# Editing an antibody against Immunity protein 22

The target is bacterial Immunity protein 22 (residues written without a prefix): MSTYNVTTKIHVWLGKTAQSREEFARYFDGSPAGHDQGHGASQFDHDLQLAWYDDDLIGVYYNEEDDSLATAIDEIPTSPRSIGQIQARCQEVGLTAANAMFYYEYAGLVVPDPARRYNDLTYLGCFDNA

The starting antibody Fv (H: heavy, L: light, each chain numbered sequentially): VH: QVQLQQPGAELVKPGASVKMSCKASGYTSTRAIMTWVKQRPGQGLEWIGDIRTRTGKTNYNEKFKSKATLTVDTSSSTAYMQLRSLTSEDSAVYYCARGDRGFLLFSNYLPYWGQGTSVTVSS VL: DIVLTQSPVSLAVSLGQRATISCRASESLYMIRHDLLYWYQQKPGQAPKLLIYRASTLQSGIPARFSGSGSRTDFTLTIHPVEADDVATYYCQQGYSRRLTFGGGTKLEIK

Backbone model:
């Protein structure tokens, strides 16, 4: 019996980073030596205490030319209700600009330290994924 | 299935402007991006820019920033490209294509193409 | 911008033989376990059609005689066996950058 549909929740990280796009994306690279040696855990996996992630369930956004919060939020593939909750959460934490975002559609995820920065970004929380 | 409909041909005079349409059907995405590509006779493909169909936000190739203007009418699911100050160098086929983005939301590839609009600038 | 260099510019191949088309990128296209390179076929008078997704994945509806290989900066499109319907120009395209670029194209003819 299936214990859970993993895509019923979406976790969102959002914010502004001084990293280059390549540096930002490297957070998700599972190569042990930075080349095609085989499968290894990324820094994303380590920070979230995961063995690996399913790249069909994540989205990674970076825009070196635009730090509009609205544009970054527009990349999040969830319901209008959850978008509204994400926007309210941004107001609550004082987040007004973003050049980067990532999300993970994984209901089983528990973020170990929600208050820390992840790849320079703020964890906004876990939202229903309709 | 996404289908993109473009007018077949436009004959225009040097110095004029032309505005061409790209009408999408079978299209339900709130995150649609419409991409425009130029191809001169016997030449390769050249990216002009793209536009978010929901918001109208654009991303231009710098070579085309002074030549092309991309707009969208969300109520009719139609994207537009206007070319200004036409010269013989602008004679080309212009394609619209719906960009699709995998998990890398800043990357783009083009699974759906219109048939192209042939623009001829005659003296 | 990322420059994609295709070779050869043109080739003529006998029916049933192998055609090999190369695309070299000015920088690595590898990101998050994938190579962000795409191959298109453009027959005369037609719009381009997507053949290969993420360097090596065959797009739905494309015959298995098309295949893609390579990684990082060096990529190959292989057509085997070549059929008369394959007369076209082939383009690579990188999706690594927000600013899309295409290779210069490779024209395939039948001998």
């Amino acid at each position: 019996m299936s214990t859970y549909n993993v895509t019923t929740k979406i976790h969102v990280w959002l914010g502004k980073t001084a990293q280059s796009r390549e540096e930002f994306a490297r957070y998700f690279d599972g190569s042990p030596a930075g080349h095609d040696q085989g499968h290894g855990a990324s820094q994303f996996d380590h920070d979230l205490q995961l063995a690996w992630y399913d790249d069909d369930l994540i989205g990674v956004y970076y825009n070196e030319e635009d730090d509009s919060l609205a544009t970054a939020i527009d990349e999040i593939p969830t319901s209008p209700r959850s978008i509204g909750q994400i926007q309210a959460r941004c107001q609550e934490v004082g987040l007004t600009a973003a050049n980067a975002m990532f999300y993970y559609e994984y209901a089983g995820l528990v973020v170990p330290d929600p208050a820390r920065r992840y790849n320079d970004l703020t964890y906004l929380g876990c939202f229903d994924n309709a | 299935q996404v289908q993109l409909q473009q007018p077949g041909a436009e004959l225009v005079k040097p110095g004029a402007s032309v505005k061409m349409s790209c009408k999408a059907s079978g299209y339900t995405s709130t995150r649609a991006i419409m991409t425009w590509v130029k191809q001169r006779p016997g030449q390769g493909l050249e990216w002009i820019g793209d536009i978010r169909t929901r918001t109208g936000k654009t991303n231009y190739n710098e070579k085309f920033k002074s030549k092309a203007t991309l707009t969208v009418d969300t109520s009719s699911s139609t994207a537009y490209m206007q070319l200004r100050s036409l010269t013989s160098e602008d004679s080309a086929v212009y394609y619209c294509a719906r960009g699709d983005r995998g998990f890398l939301l800043f990357s783009n590839y083009l699974p759906y193409w219109g048939q192209g609009t042939s623009v001829t600038v005659s003296s | 911008d990322i420059v994609l260099t295709q070779s050869p510019v043109s080739l003529a191949v006998s029916l049933g033989q192998r055609a090999t088309i190369s695309c070299r990128a000015s920088e690595s296209l590898y990101m998050i376990r994938h190579d962000l390179l795409y191959w298109y076929q453009q027959k005369p008078g037609q719009a381009p059609k997507l053949l290969i997704y993420r360097a090596s994945t065959l797009q739905s509806g494309i015959p298995a005689r098309f295949s893609g290989s390579g990684s990082r900066t060096d990529f190959t499109l292989t057509i085997h066996p070549v059929e008369a319907d394959d007369v076209a120009t082939y383009y690579c395209q990188q999706g690594y950058s927000r600013r899309l670029t295409f290779g210069g194209g490779t024209k395939l003819e039948i001998k």

Every structure and outcome here is a computed prediction, not a laboratory measurement.

## Candidate 1

Is isoleucine in place of H:Leu105, with tyrosine in place of L:Arg33, harmful or helpful relative to the starting design, our reference?

Result: Harmful, the prediction suggests. In the reference, H:Leu105 lies against Gly59, Val60, Tyr61, Glu75 and Tyr103 and pairs backbones with Val60. L:Arg33 rests on Tyr53 and hydrogen-bonds to its backbone. The candidate cannot be docked reliably, leaving neither edit individually accountable.

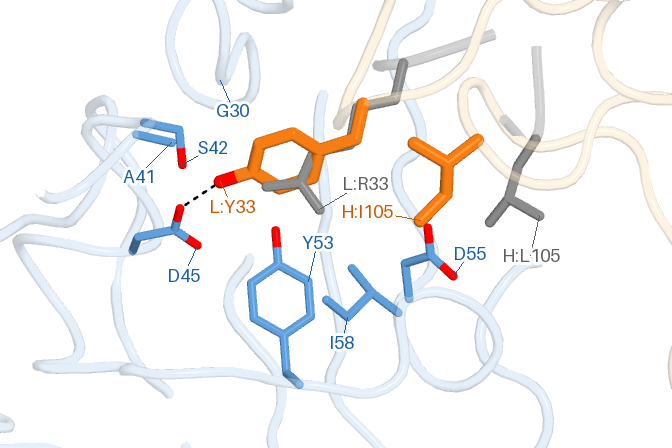
Tyrosine at L:33 and isoleucine at H:105 near Tyr53, Asp55 and Ile58, with old side chains gray, new ones orange and target residues blue. Only one of the repeated predictions is pictured each time, with dashes for its possible hydrogen bonds; a bond that most other predictions lack is treated as absent in the text.

## Candidate 2

With methionine in place of H:Leu105 and serine in place of L:Ile32, is predicted affinity enhanced?

Result: No, diminished. No dependable binding arrangement emerges. Small, polar serine may poorly replace isoleucine against hydrophobic Phe28 and Val60, though methionine could also contribute.

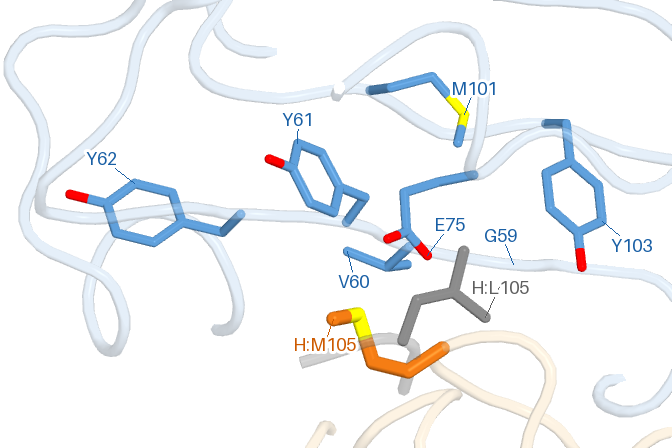
Methionine at H:105 beside Val60, Tyr61 and Tyr62.

## Candidate 3

Do tyrosine in place of H:Arg52, serine in place of H:Arg101 and arginine in place of H:Leu105 retain, exceed or fall short of the reference's binding?

Result: They are predicted to fall short. The docking becomes uncertain. Both original arginines form salt bridges with Glu75; removing them while putting charge into a largely nonpolar contact may be too much at once.

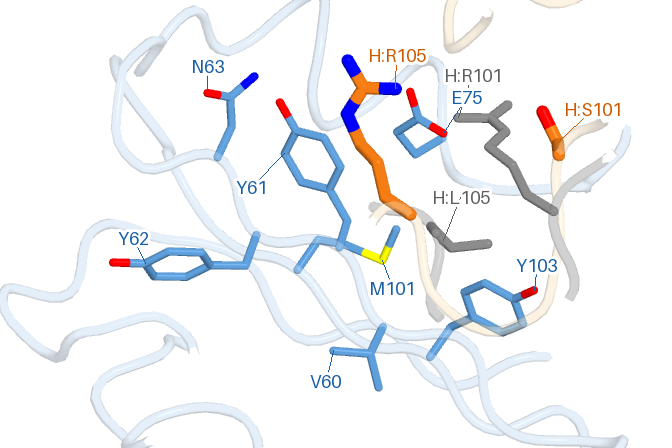
Arginine at H:105 and serine at H:101 near Val60, Tyr61 and Glu75.

## Candidate 4

Would lysine in place of H:Arg31, asparagine in place of H:Arg54 and tyrosine in place of H:Leu105 tighten or loosen the grip?

Result: Neither is expected. The binder shifts. H:Lys31 stays against Asp74, while H:Asn54 replaces the salt bridge there with a hydrogen bond. H:Tyr105 keeps the Val60 backbone pairing and reaches Arg21 and Tyr62. A new L:Arg33–Asp55 salt bridge may offset the losses.

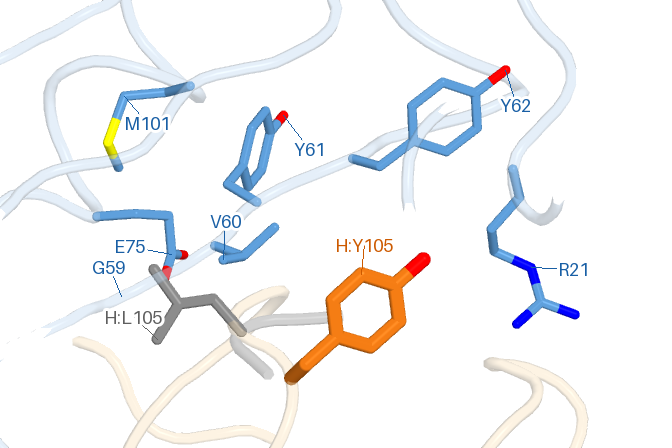
Tyrosine at H:105 among Arg21, Val60 and Tyr62.

## Candidate 5

With only isoleucine in place of H:Leu105, does the binder hold the target more or less avidly?

Result: Predicted binding looks unchanged. Isoleucine packs less broadly but keeps Val60, Tyr61 and the backbone bond, which may be what matters. Candidate 1's setback therefore probably involves its L:33 edit.

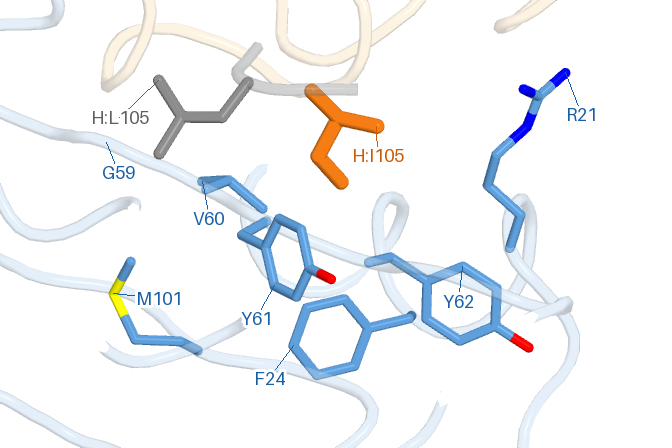
Isoleucine at H:105 beside Val60 and Tyr61.

## Candidate 6

Could you say whether phenylalanine in place of H:Arg31, with arginine in place of H:Phe103, favors binding?

Result: Yes, the prediction is favorable, and this becomes the reference. The binder repositions: H:31 moves from Asp74 and Ile76 to Pro77, while H:103 trades Asp55, Ile58 and the Val60 backbone for Asp56. L:Arg33 gains a salt bridge with Asp55. Arginine plausibly suits these acidic surroundings, but neither edit is tested alone.

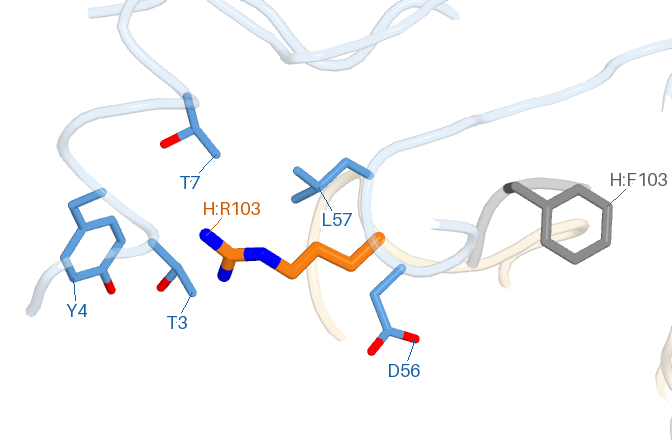
Arginine at H:103 near Asp56 and Leu57, with the old binder overlaid on the new pose.

## Candidate 7

Is it harmful or helpful to put arginine in place of H:Phe31, tyrosine in place of H:Arg52 and leucine in place of H:Phe106?

Result: Helpful, by prediction; all three carry forward into the new reference. After another shift, H:Arg31 leaves Pro77 for a salt bridge with Asp74. H:Tyr52 hydrogen-bonds to Glu75, replacing a salt bridge, and H:Arg103 leaves Asp56 to bond with Glu75 through its own backbone. H:106, previously just grazing Val60, has no lasting contact. A better fit around Asp74 and Glu75 may explain the gain.

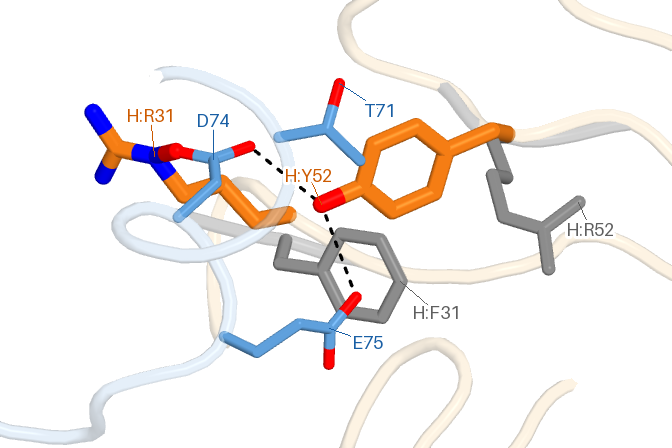
Arginine at H:31 and tyrosine at H:52 near Asp74 and Glu75, with the old binder overlaid on the new pose.

## Candidate 8

Does valine in place of L:Arg33 enhance predicted affinity?

Result: No, it is greatly diminished. The arginine bonds to Asp29 through its backbone, lies against His39 and Tyr53, hydrogen-bonds to Tyr53's backbone and pairs with Asp55. Valine yields no trustworthy complex, presumably because it lacks both reach and charge.

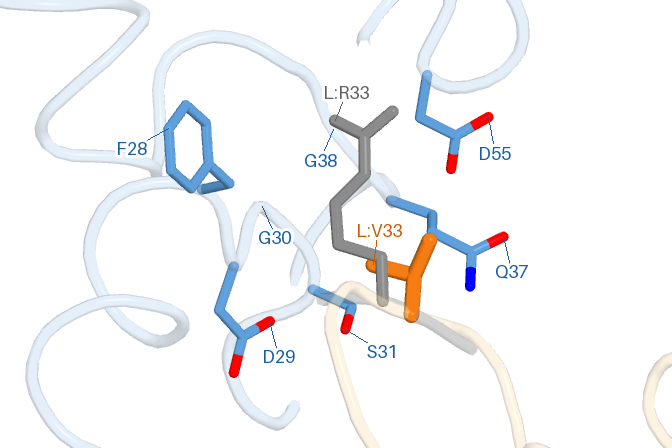
Valine at L:33 near Asp29 and Asp55.

## Candidate 9

Do leucine in place of H:Arg103 and glutamine in place of L:Tyr96 retain, exceed or fall short of the reference's binding?

Result: They are predicted to retain it; the reference stays. H:Leu103 keeps the bond to Glu75 and adds packing there and on Tyr61. L:Gln96 stops packing against Arg21 but keeps its bond. Both bonds use the binder's backbone, which may explain the tolerance.

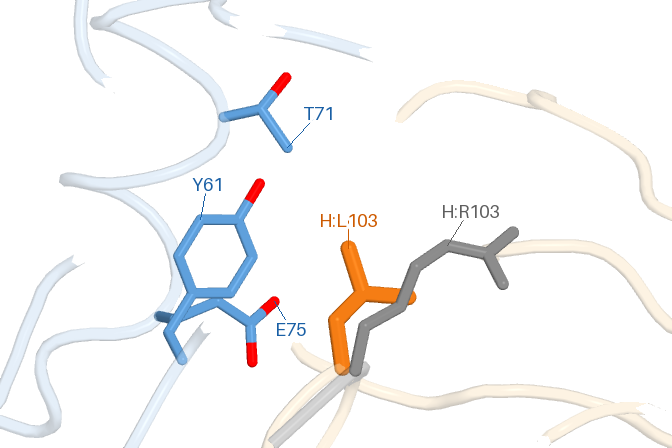
Leucine at H:103 beside Tyr61 and Glu75.

## Candidate 10

Would glutamine in place of H:Arg101 tighten or loosen the grip?

Result: Tighten it, as modelled, making this the reference. Arginine's packing on Pro77 and hydrogen bond to Tyr103 disappear, and glutamine only brushes Glu75. Meanwhile H:Arg31 trades packing on Asp74 for a salt bridge with Glu75. The benefit may be indirect, with a shorter, neutral neighbor letting H:Arg31 settle.

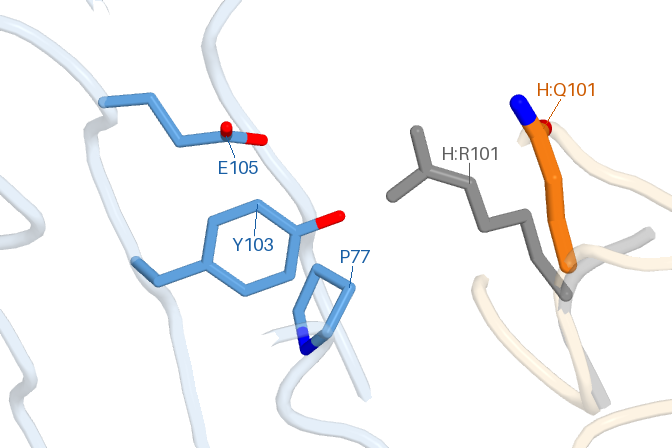
Glutamine at H:101 near Pro77 and Tyr103.

## Candidate 11

With arginine in place of H:Tyr52, is binding more or less avid?

Result: Much less avid, the prediction indicates. Arginine replaces the Glu75 hydrogen bond with salt bridges to Asp74 and Glu75. However, H:Lys57 loses Asp66, H:Arg54 stops packing on Asp74, and H:Arg103 leaves Glu75 for Val60 and Glu105. The added charge seems to disturb its neighbors more than it helps.

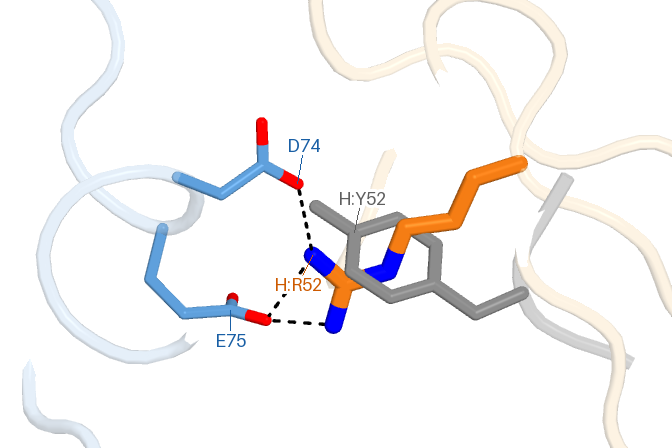
Arginine at H:52 beside Asp74 and Glu75.

## Candidate 12

Is valine in place of L:Ile32 a favorable change?

Result: No, it is predicted to be unfavorable. Valine keeps Phe28, Val60 and the backbone bond to Asp29 but loses Ala25. H:Leu105 also loses Arg21 and Tyr62, and L:Arg33 its bond to Tyr53. This hydrophobic site appears to need isoleucine's bulk, consistent with serine in candidate 2.

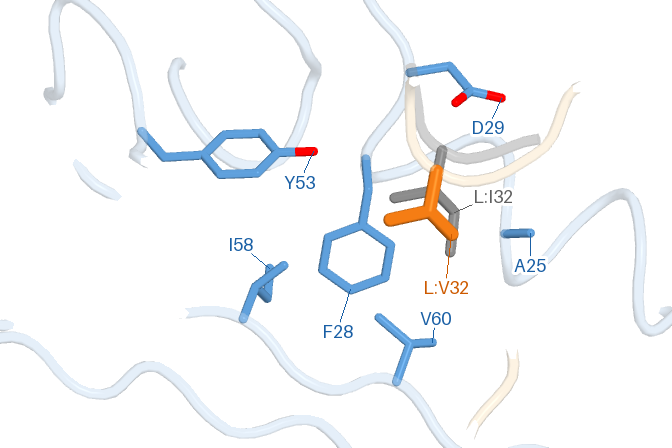
Valine at L:32 among Ala25, Phe28 and Val60.

## Candidate 13

Are threonine in place of H:Arg31, phenylalanine in place of H:Leu104 and tyrosine in place of L:Arg33 harmful or helpful together?

Result: Very harmful, by prediction. The binder finds no reliable placement. The edits remove the charges paired with Glu75 and Asp55 and enlarge the residue against Tyr61 and Tyr103. Candidates 1 and 8 make L:33 a suspect, without clearing the others.

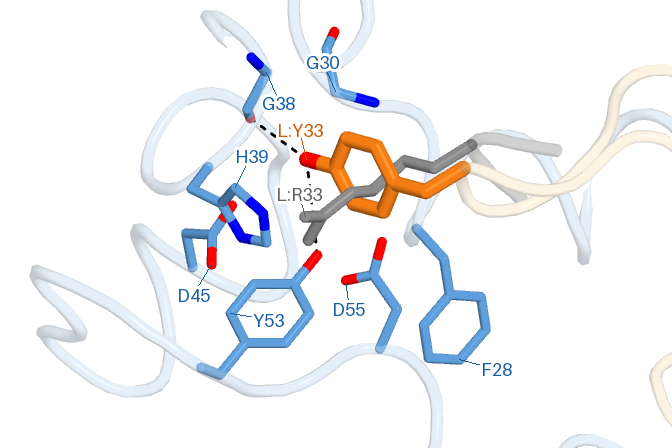
Tyrosine at L:33 near His39, Tyr53 and Asp55.

## Candidate 14

Do glycine in place of H:Lys57 and tyrosine in place of H:Leu104 enhance predicted affinity?

Result: No, it drops sharply. Glycine forfeits the Asp66 salt bridge. Tyrosine extends beyond Tyr61 and Tyr103 to Gly59, Val60, Glu75 and Met101, but H:Arg103 loses its Glu75 bond. Lost charge, crowding or both may outweigh the broader packing.

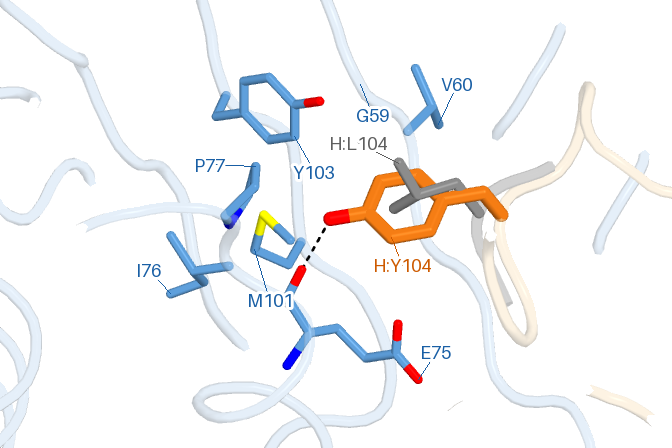
Tyrosine at H:104 among Val60, Glu75, Met101 and Tyr103.

## Candidate 15

Do lysine in place of H:Arg31, serine in place of H:Tyr52 and tyrosine in place of H:Arg103 retain, exceed or fall short of the reference's binding?

Result: They are expected to retain it; the reference stays. H:31 and H:52 lose their bonds to Glu75, with lysine only skimming the area. H:Tyr103 keeps its backbone bond and adds packing on Glu75, and L:Arg33 reaches His39. These gains may compensate, though the contacts do not fully explain the tie.

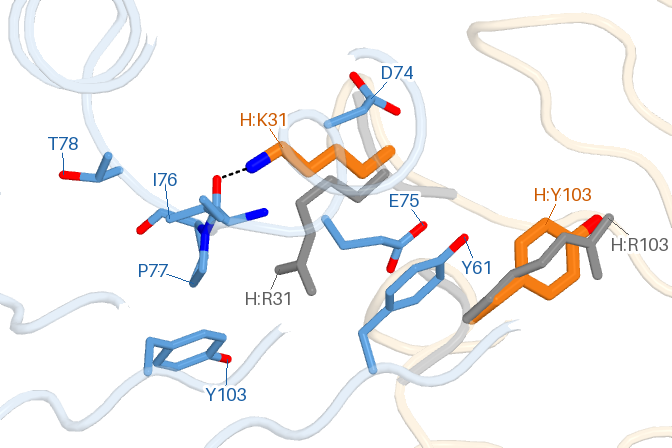
Lysine at H:31 and tyrosine at H:103 near Asp74, Glu75 and Pro77.

## What the predictions favor

Candidate 10 is best overall, with a confidently modelled interface and far better predicted binding than the start. It carries the new residues H:Tyr52, H:Gln101, H:Arg103 and H:Leu106, with H:Arg31 restored.

Final sequence: VH: QVQLQQPGAELVKPGASVKMSCKASGYTSTRAIMTWVKQRPGQGLEWIGDIYTRTGKTNYNEKFKSKATLTVDTSSSTAYMQLRSLTSEDSAVYYCARGDQGRLLLSNYLPYWGQGTSVTVSS VL: DIVLTQSPVSLAVSLGQRATISCRASESLYMIRHDLLYWYQQKPGQAPKLLIYRASTLQSGIPARFSGSGSRTDFTLTIHPVEADDVATYYCQQGYSRRLTFGGGTKLEIK

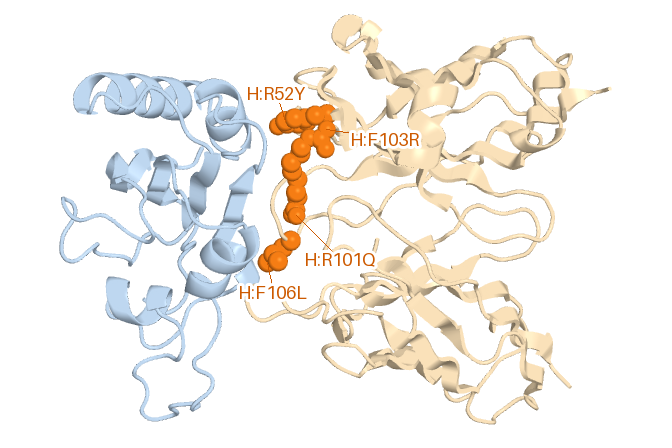
The final complex, with the target pale blue, the binder pale orange and side chains that differ from the start as orange spheres.

The predictions favor long, positive side chains at specific acidic sites, most clearly L:Arg33 at Asp55 and Tyr53. H:Arg31, H:Arg54 and H:Lys57 meet Glu75, Asp74 and Asp66, though their individual worth is untested. In the final arrangement, neutral residues fare better than arginine at H:52 and H:101.

Hydrophobic packing complements these charges: isoleucine at L:32 against Ala25, Phe28 and Val60, leucine at H:104 against Tyr61 and Tyr103, and an uncharged H:105 that preserves backbone pairing with Val60. H:103 and L:96 bond through their backbones and appear more permissive.

The predictions argue against replacing L:Arg33, shrinking L:Ile32 or crowding extra arginines around Glu75. Aromatic residues at H:104 and glycine at H:57 also warrant caution, although they are tested only alongside other edits.